A helical tyrosine, flanked by aspartates and lying near a proline-rich loop, marked the site on the target, a winged helix-turn-helix domain-containing protein from Actinomycetes. The binder was a nanobody of 113 residues.

Target sequence: MLPENDDDDVGPHPDIRPGAPTPLYEQVADLIEARVRAGELKVESRLPAERDLRDYYGVAYVTIRRAMEILRERGTVQTVHGRGTFVVRMPRSK

Starting nanobody: QVQLVESGGGLVQPGRSLRLSCAASGYIDQFKGMAWYRQAPGKQRELVASILDNIFYYYADSVKGRFTISRDNGKNTVYLQMNSLKPEDTAVYYCNVERRKYWGQGTQVTVSS

Modelled complex:
């Protein structure tokens, strides 16, 4: 069956796997850390704003918020009030 | 109040190149995320490439190494450079801004002998 397309129904970013056992917020956190390990995000660089990450990945805002909490708990990022969220450490290999 | 205009489509032979442009106008701030989608007849619209803040890039596996998304510095124009075109790339290509709200009219790309 061919799905109907409209402007609002494109689904999440292809790197997101909604049917996988890993929770979406952990998937987002892992994808961001993969970019850091690959050198696409440098230590000391600023992440895109949470609302822009929501729109980029096509997930709920709460999913992005929880992903940022995970990244902070892992020590990969730090949120600096008034300045945004920054990569502060190279994440461990998974 | 955002209008998107795609251009650069056409009919080309396999192996050739095309460069698509998408110009955004209207009451807009600089867009953070922009993307190219494509849709062939009878198929789902698929994400081809996307860019966020010139930091996050994505390419579909079918176009990696052949297509490049880019934007003008400080302008609301996004490009898709399409090299080594194949018949399987035949589709209407759509520009998208902020993922959900703003689409262009599409530009036809046909790759055929």
């Amino acid at each position: 069956m061919l799905p109907e397309n409209d402007d609002d129904d494109v689904g999440p970013h292809p790197d997101i796997r909604p049917g996988a056992p890993t929770p979406l917020y952990e998937q987002v956190a892992d994808l961001i850390e993969a970019r850091v390990r690959a050198g696409e995000l440098k230590v000391e660089s600023r992440l895109p704003a949470e609302r822009d990450l929501r729109d980029y990945y096509g997930v709920a805002y709460v999913t992005i918020r929880r992903a940022m909490e995970i990244l902070r708990e892992r020590g990969t990022v730090q949120t600096v009030h008034g300045r945004g969220t920054f990569v502060v450490r190279m994440p461990r290999s998974k | 109040q955002v209008q998107l205009v795609e251009s650069g489509g056409g009919l080309v032979q396999p192996g050739r190149s095309l460069r698509l442009s998408c110009a955004a106008s209207g009451y807009i701030d600089q867009f953070k995320g922009m993307a190219w989608y494509r849709q062939a007849p009878g198929k789902q619209r698929e994400l081809v490439a996307s860019i966020l803040d010139n930091i996050f890039y994505y390419y579909a596996d079918s176009v990696k190494g052949r297509f490049t998304i880019s934007r003008d510095n400080g302008k609301n124009t996004v490009y898709l450079q399409m090299n080594s075109l194949k018949p399987e790339d035949t589709a209407v290509y759509y520009c998208n801004v902020e993922r959900r709200k703003y689409w262009g009219q599409g530009t036809q790309v046909t790759v055929s002998s």

All structures and effects on binding were computed with a model, and none was measured. Residues are numbered sequentially along each chain, not by an antibody scheme.

In the starting complex, L52 and F56 of the binder's CDR2 lay against that tyrosine, target Y56. Binder Y58 and the framework residues Y37, L47 and W103 met the target loop between V10 and P14, while R99 and R100 of CDR3 engaged target D55. This nanobody served as the first lead.

The first design carried R100→G, removing an arginine that formed a salt bridge with target D55 but sat near the like charge of target R54. Predicted binding was about the same, and the lead was kept. The glycine only grazed target V10, which binder R99 now contacted. The loss of an attraction may have been offset by relief of a repulsion.

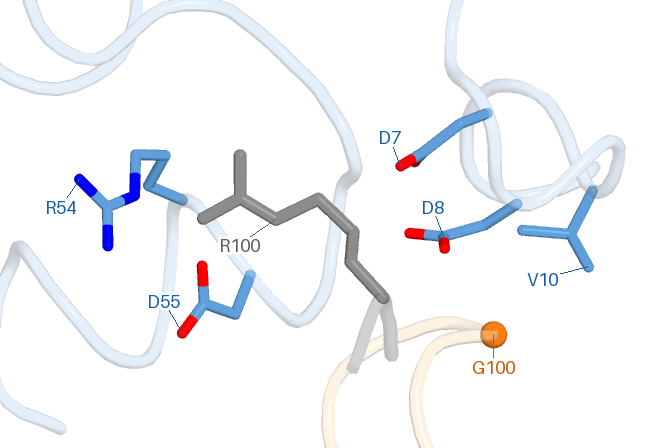
R100→G near target V10, R54 and D55, with the old side chain gray, the new one orange and target residues blue. Throughout, dashed lines are the polar contacts of just the one model drawn; the description keeps to bonds found in a majority of the models.

F56→R replaced the CDR2 ring that nestled among target R35, L41, P48, L53, Y56 and Y57. This design was predicted to bind far worse. It could not be placed reliably on the target, probably because a largely nonpolar pocket bordered by an arginine is a poor home for a positive charge.

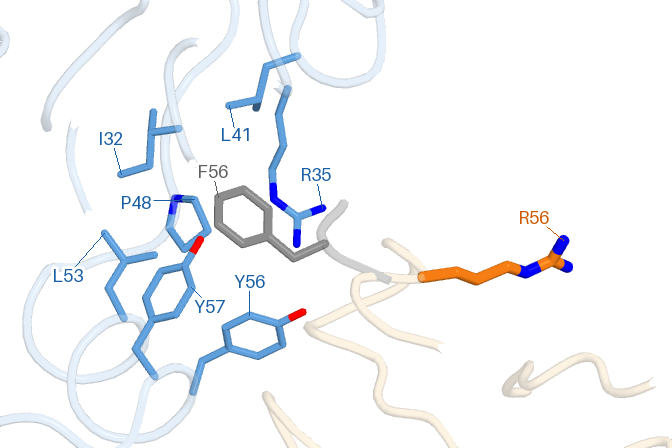
F56→R, laid onto the earlier pose, among target R35, L41, P48, L53, Y56 and Y57.

In CDR3, K101→R exchanged a lysine that only brushed target D8. The replacement left predicted binding essentially unchanged and was not retained. The arginine found no stable partner, consistent with a peripheral position, although binder R99 gained contact with target P12.

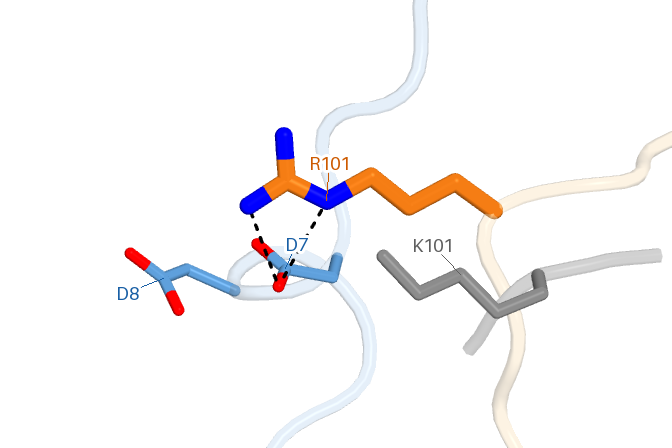
K101→R beside target D7 and D8.

G33→V added a side chain at a CDR1 position that had no consistent target contact. It was predicted to boost binding, and this design became the current lead. The valine rested against target D55 and Y56, and binder Y57 gained a backbone hydrogen bond to target R35. A small branched side chain plausibly filled unused space beside the target tyrosine.

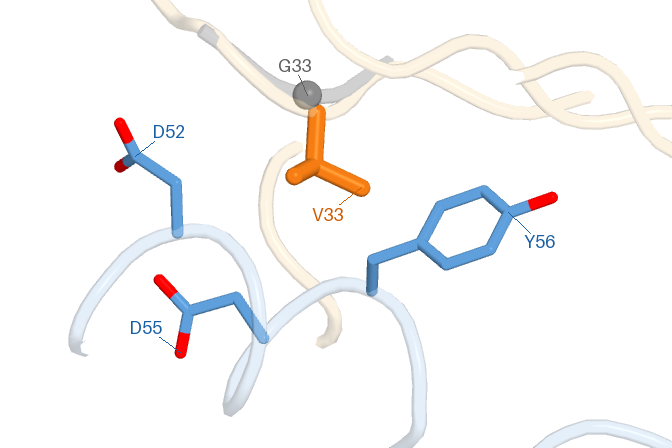
G33→V with target D52, D55 and Y56.

The next design combined K32→P, S50→A, L52→Y and Y57→T. In the lead, K32 touched target D52, S50 skimmed target H13 and Y56, L52 lay on target P48, D52 and Y56, and Y57 made the backbone bond to target R35. Together, the replacements were predicted to diminish binding greatly. No dependable pose emerged, and the loss could not be assigned to any one of them.

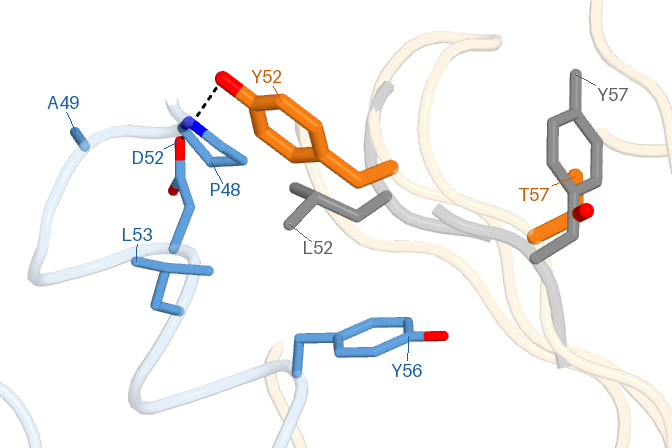
L52→Y and Y57→T with target P48, D52, L53 and Y56.

Y58→L removed the CDR2 ring that lay against target H13 and P14. The variant was predicted to bind far worse. Leucine nevertheless kept these partners and added packing and a backbone hydrogen bond with target Y56, so the contacts alone did not explain the result. A flat aromatic face may suit the histidine and proline rings better than a branched chain.

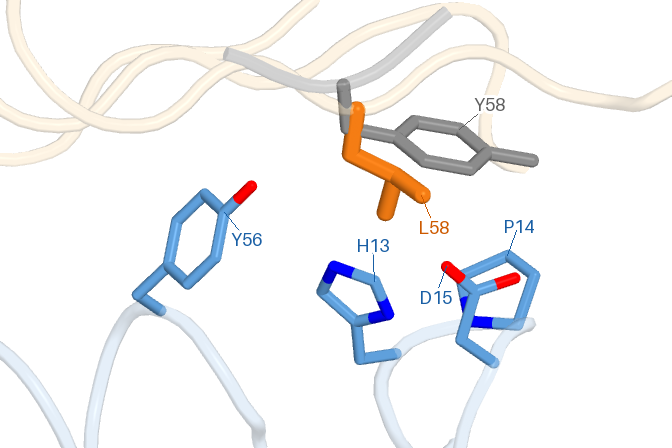
Y58→L with target H13, P14, D15 and Y56.

Y58→K put a flexible, charged side chain in place of the same tyrosine over target H13 and P14. This was predicted to diminish binding, and the tyrosine stayed. Lysine preserved the loop contacts and formed a salt bridge with target D15, which may have partly compensated for the missing ring.

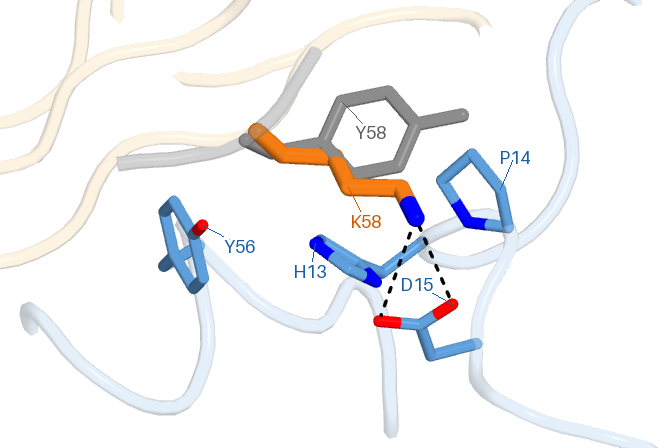
Y58→K with target H13, P14 and D15.

E98→R reversed the charge of a CDR3 glutamate lying close to the acidic target D55. No clear change in binding was predicted, so the lead stood. The arginine paired with D55 but approached target R54, and binder Y57 lost its backbone bond to target R35. These gains and losses may have cancelled.

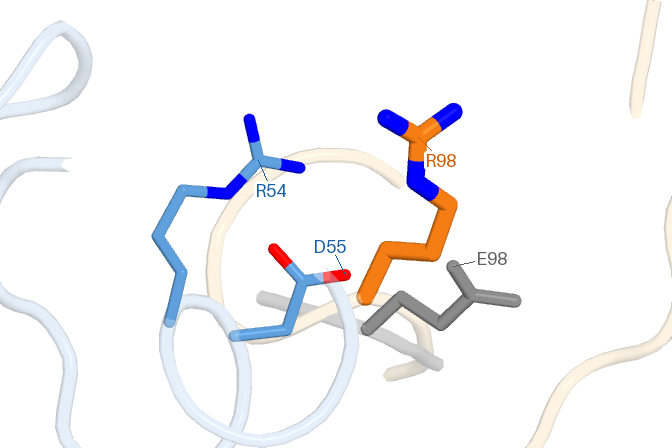
E98→R beside target R54 and D55.

D53→R reversed a charge in CDR2, where the aspartate had no steady contact in the current lead but had started out near target D52. The design was predicted to bind better and took over as the lead. The arginine formed a salt bridge with D52, and binder L52 gained contact with target L53. Charge complementarity was the likely benefit, here without a close approach to target R54.

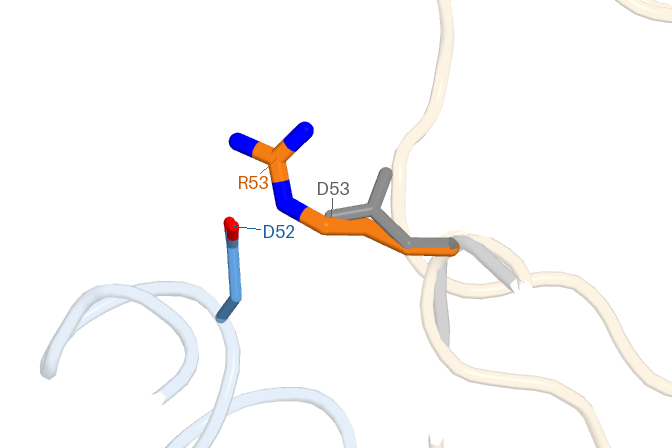
D53→R beside target D52.

F56→L placed a smaller hydrophobic residue in the pocket where phenylalanine touched target R35, L41, P48, L53, Y56 and Y57. Predicted binding held level, and the replacement was not adopted. Leucine reached only target R35, L41 and Y56, while binder Y57 gained a backbone hydrogen bond to target Y56. The pocket apparently did not require an aromatic ring.

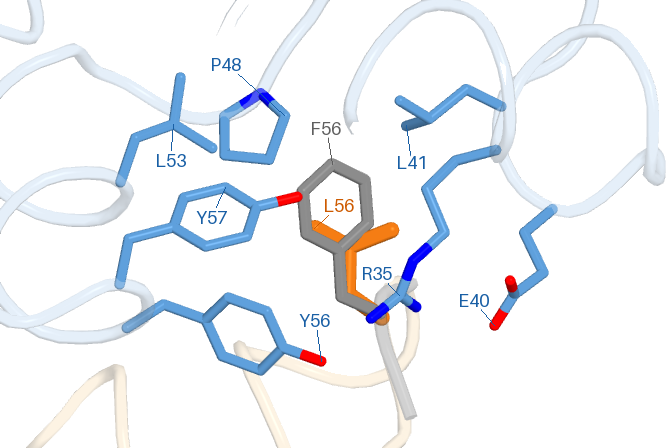
F56→L among target R35, L41, P48, L53, Y56 and Y57.

K32→P, now on its own, replaced the CDR1 lysine resting on target D52. The variant was predicted to bind about as well as the lead, which was kept. Proline maintained the contact, suggesting that the lysine's charge contributed little.

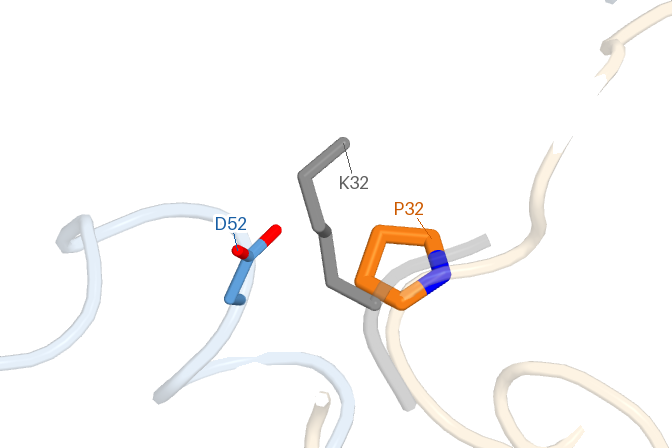
K32→P beside target D52.

F56→M, Y57→T, E98→R and K101→D were then made together. Binder F56 had filled the pocket, Y57 had lightly touched target R35, E40 and Y56, E98 had lain against target D55, and K101 had grazed target D6 and D7. The combination was predicted to bind worse. Methionine retained the pocket contacts, threonine hydrogen-bonded with target R35, E40 and Y56, arginine bonded to the backbone of target G11, and aspartate met target D8. However, binder R99 lost its bonds to the backbone of target D55 and Y56 and its contact with target G58, which may have outweighed the additions.

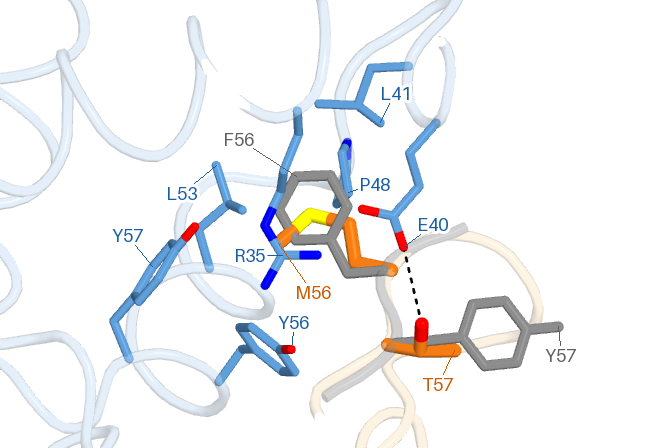
F56→M and Y57→T with target R35, E40, L41, P48 and Y56.

Y57→T alone shortened the binder tyrosine that lay at the margin of target R35, E40 and Y56. It was predicted to diminish binding sharply. Threonine made a backbone hydrogen bond to R35, but binder L52 parted from target L53 and binder E98 no longer rested on target D55. The tyrosine may have supported the shape of CDR2, since its slight contacts hardly accounted for so large an effect.

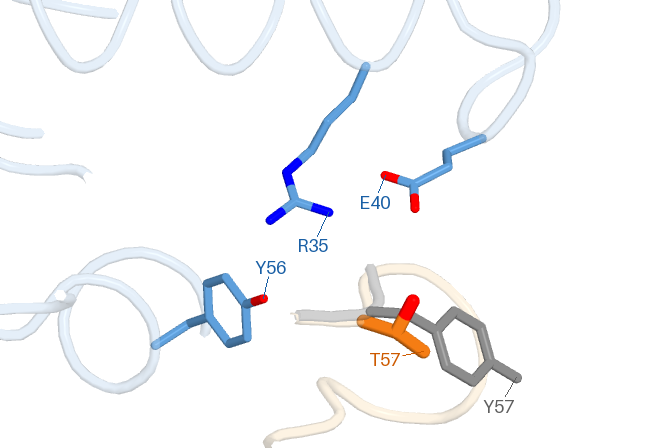
Y57→T with target R35, E40 and Y56.

R100→G was repeated on the current lead, in which the arginine no longer held a steady target contact. This time the design was predicted to bind worse. Glycine skimmed target D8 and V10, and binder Y57 gained a backbone bond to target E40, while binder L52 and E98 lost their packing against target L53 and D55, respectively. The cost seemed indirect and dependent on the surrounding sequence.

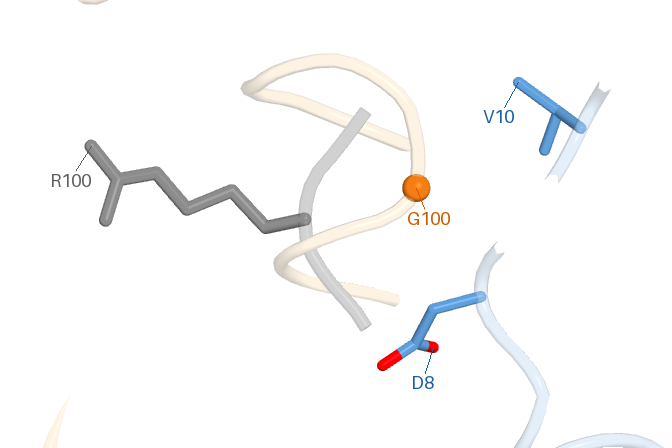
R100→G near target D8 and V10, with the old binder laid onto the new pose.

S50→W introduced a bulky ring where a CDR2 serine had scarcely reached target H13 and Y56. The replacement was predicted to diminish binding severely. Tryptophan contacted target H13, P14 and Y56, but the nanobody shifted. Among other rearrangements, binder R99 gained a salt bridge with target D9 and left target P12. The ring was probably too large for the space available in the original pose.

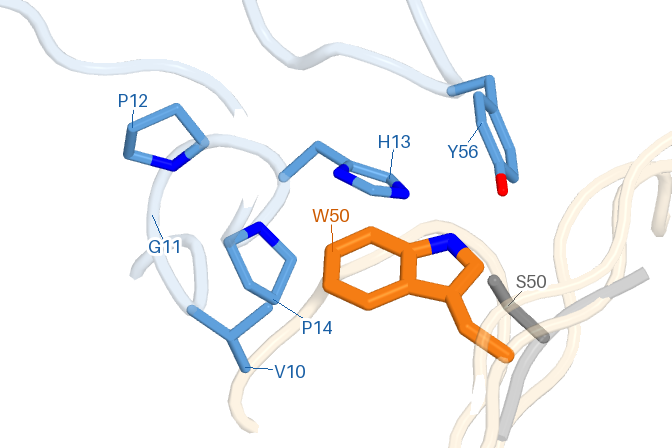
S50→W with target V10, P12, H13, P14 and Y56.

Another design joined V33→R, L52→F, E98→Y and R99→N. Binder V33 and L52 had flanked target Y56, E98 had touched target D55, and R99 had hydrogen-bonded to the target backbone at G11, D55 and Y56. It was predicted to bind far worse, and its placement on the target was uncertain. Crowding around the tyrosine and loss of the arginine's bonds were both plausible causes, but neither was isolated.

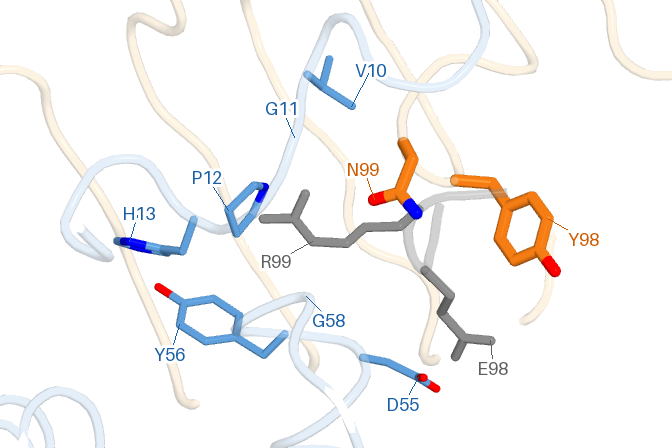
R99→N and E98→Y with target G11, P12, D55, Y56 and G58.

L52→Y enlarged the CDR2 leucine seated against target P48, D52, L53 and Y56. The resulting nanobody was predicted to bind much worse. Tyrosine hydrogen-bonded to D52, which also formed a salt bridge with binder K32, but it no longer touched L53. Binder V33 and E98 lost their packing on target D55, and binder R99 lost its bond to the target Y56 backbone. The larger side chain probably disturbed the fit of its neighbours.

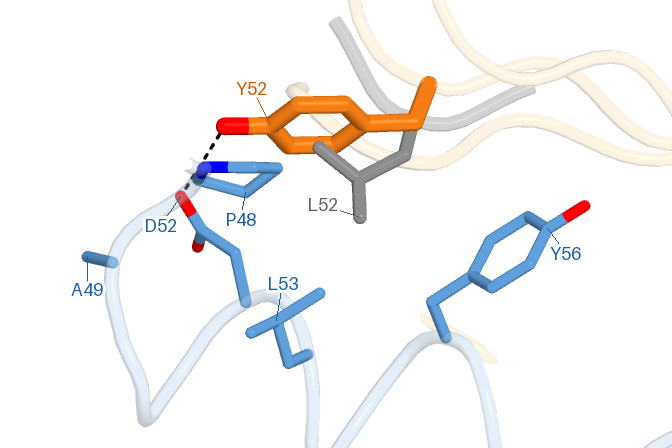
L52→Y with target P48, D52, L53 and Y56.

I51→V, I55→V and Y57→F in CDR2 were combined with R99→S in CDR3. Binder I51 had no regular partner, I55 and Y57 made only glancing contacts around target E40, and R99 linked the target's loop and helix through their backbones. This set was predicted to diminish binding greatly. The new CDR2 residues made modest contacts with target R35, L41 and Y56. Serine held on to target D55 alone, although binder R100 now reached target V10 and G11. Losing the long arginine at 99 was a likely contributor, though it was not tested separately.

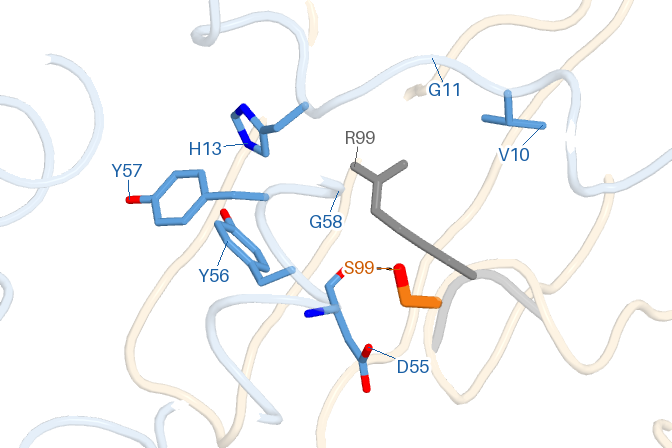
R99→S with target V10, G11, D55, Y56 and G58.

K32→P, S50→V, F56→L and R100→G were also introduced as a group. In the lead, K32 lay on target D52, S50 just reached target H13 and Y56, F56 occupied the pocket, and R100 lacked a stable partner. The design was predicted to bind better and became the lead. Proline kept the D52 contact, valine settled against target Y56, leucine met target R35, E40, L41 and Y56, and glycine brushed target V10. Binder I55 gained contact with target P48, binder Y57 formed backbone bonds to target E40 and Y56, and binder E98 no longer lay near the like charge of target D55. The valine may have improved packing, as the other replacements had not helped singly, but it was never tested alone and the benefit may have required the combination.

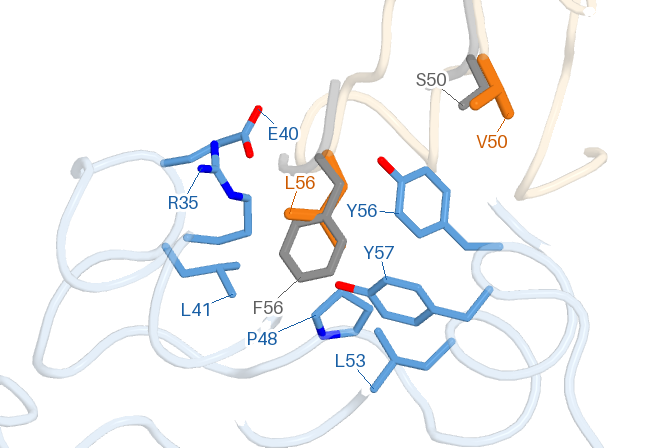
F56→L and S50→V with target R35, E40, L41, P48 and Y56.

This last design was the best overall and was predicted to bind far better than the starting nanobody, with a confidently modelled interface. It carried K32→P, G33→V, S50→V, D53→R, F56→L and R100→G.

Final nanobody: QVQLVESGGGLVQPGRSLRLSCAASGYIDQFPVMAWYRQAPGKQRELVAVILRNILYYYADSVKGRFTISRDNGKNTVYLQMNSLKPEDTAVYYCNVERGKYWGQGTQVTVSS

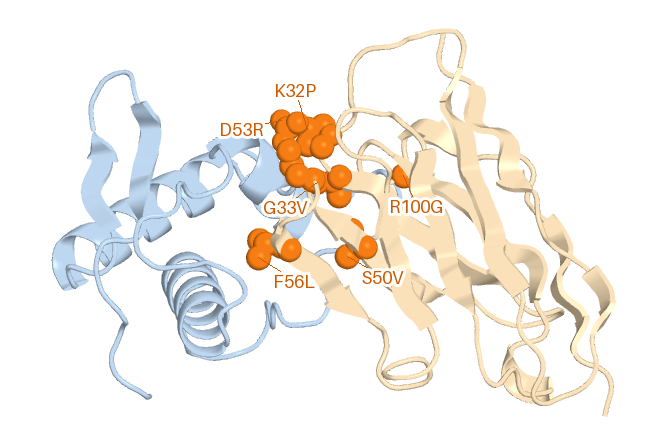
The final complex, with the target pale blue, the binder pale orange and side chains that differ from the start as orange spheres.

Overall, the predictions favored surrounding target Y56 with compact hydrophobic side chains: valine at binder positions 33 and 50, leucine at 52, and leucine or phenylalanine at 56. They also favored arginine at 53 opposite target D52, tyrosine at 57, and tyrosine at 58 over target H13 and P14. Every lead retained R99, with its hydrogen bonds to the target backbone. In the final model, framework Y37, L47 and W103 covered target V10 and P14, and framework R45 paired with target D9.

The predictions disfavored a positive charge at binder position 56, bulky rings at 50 or 52, and loss of the ring at 57 or 58. Extra hydrogen bonds or salt bridges did not reliably improve predicted binding, especially when they came at the expense of the existing fit.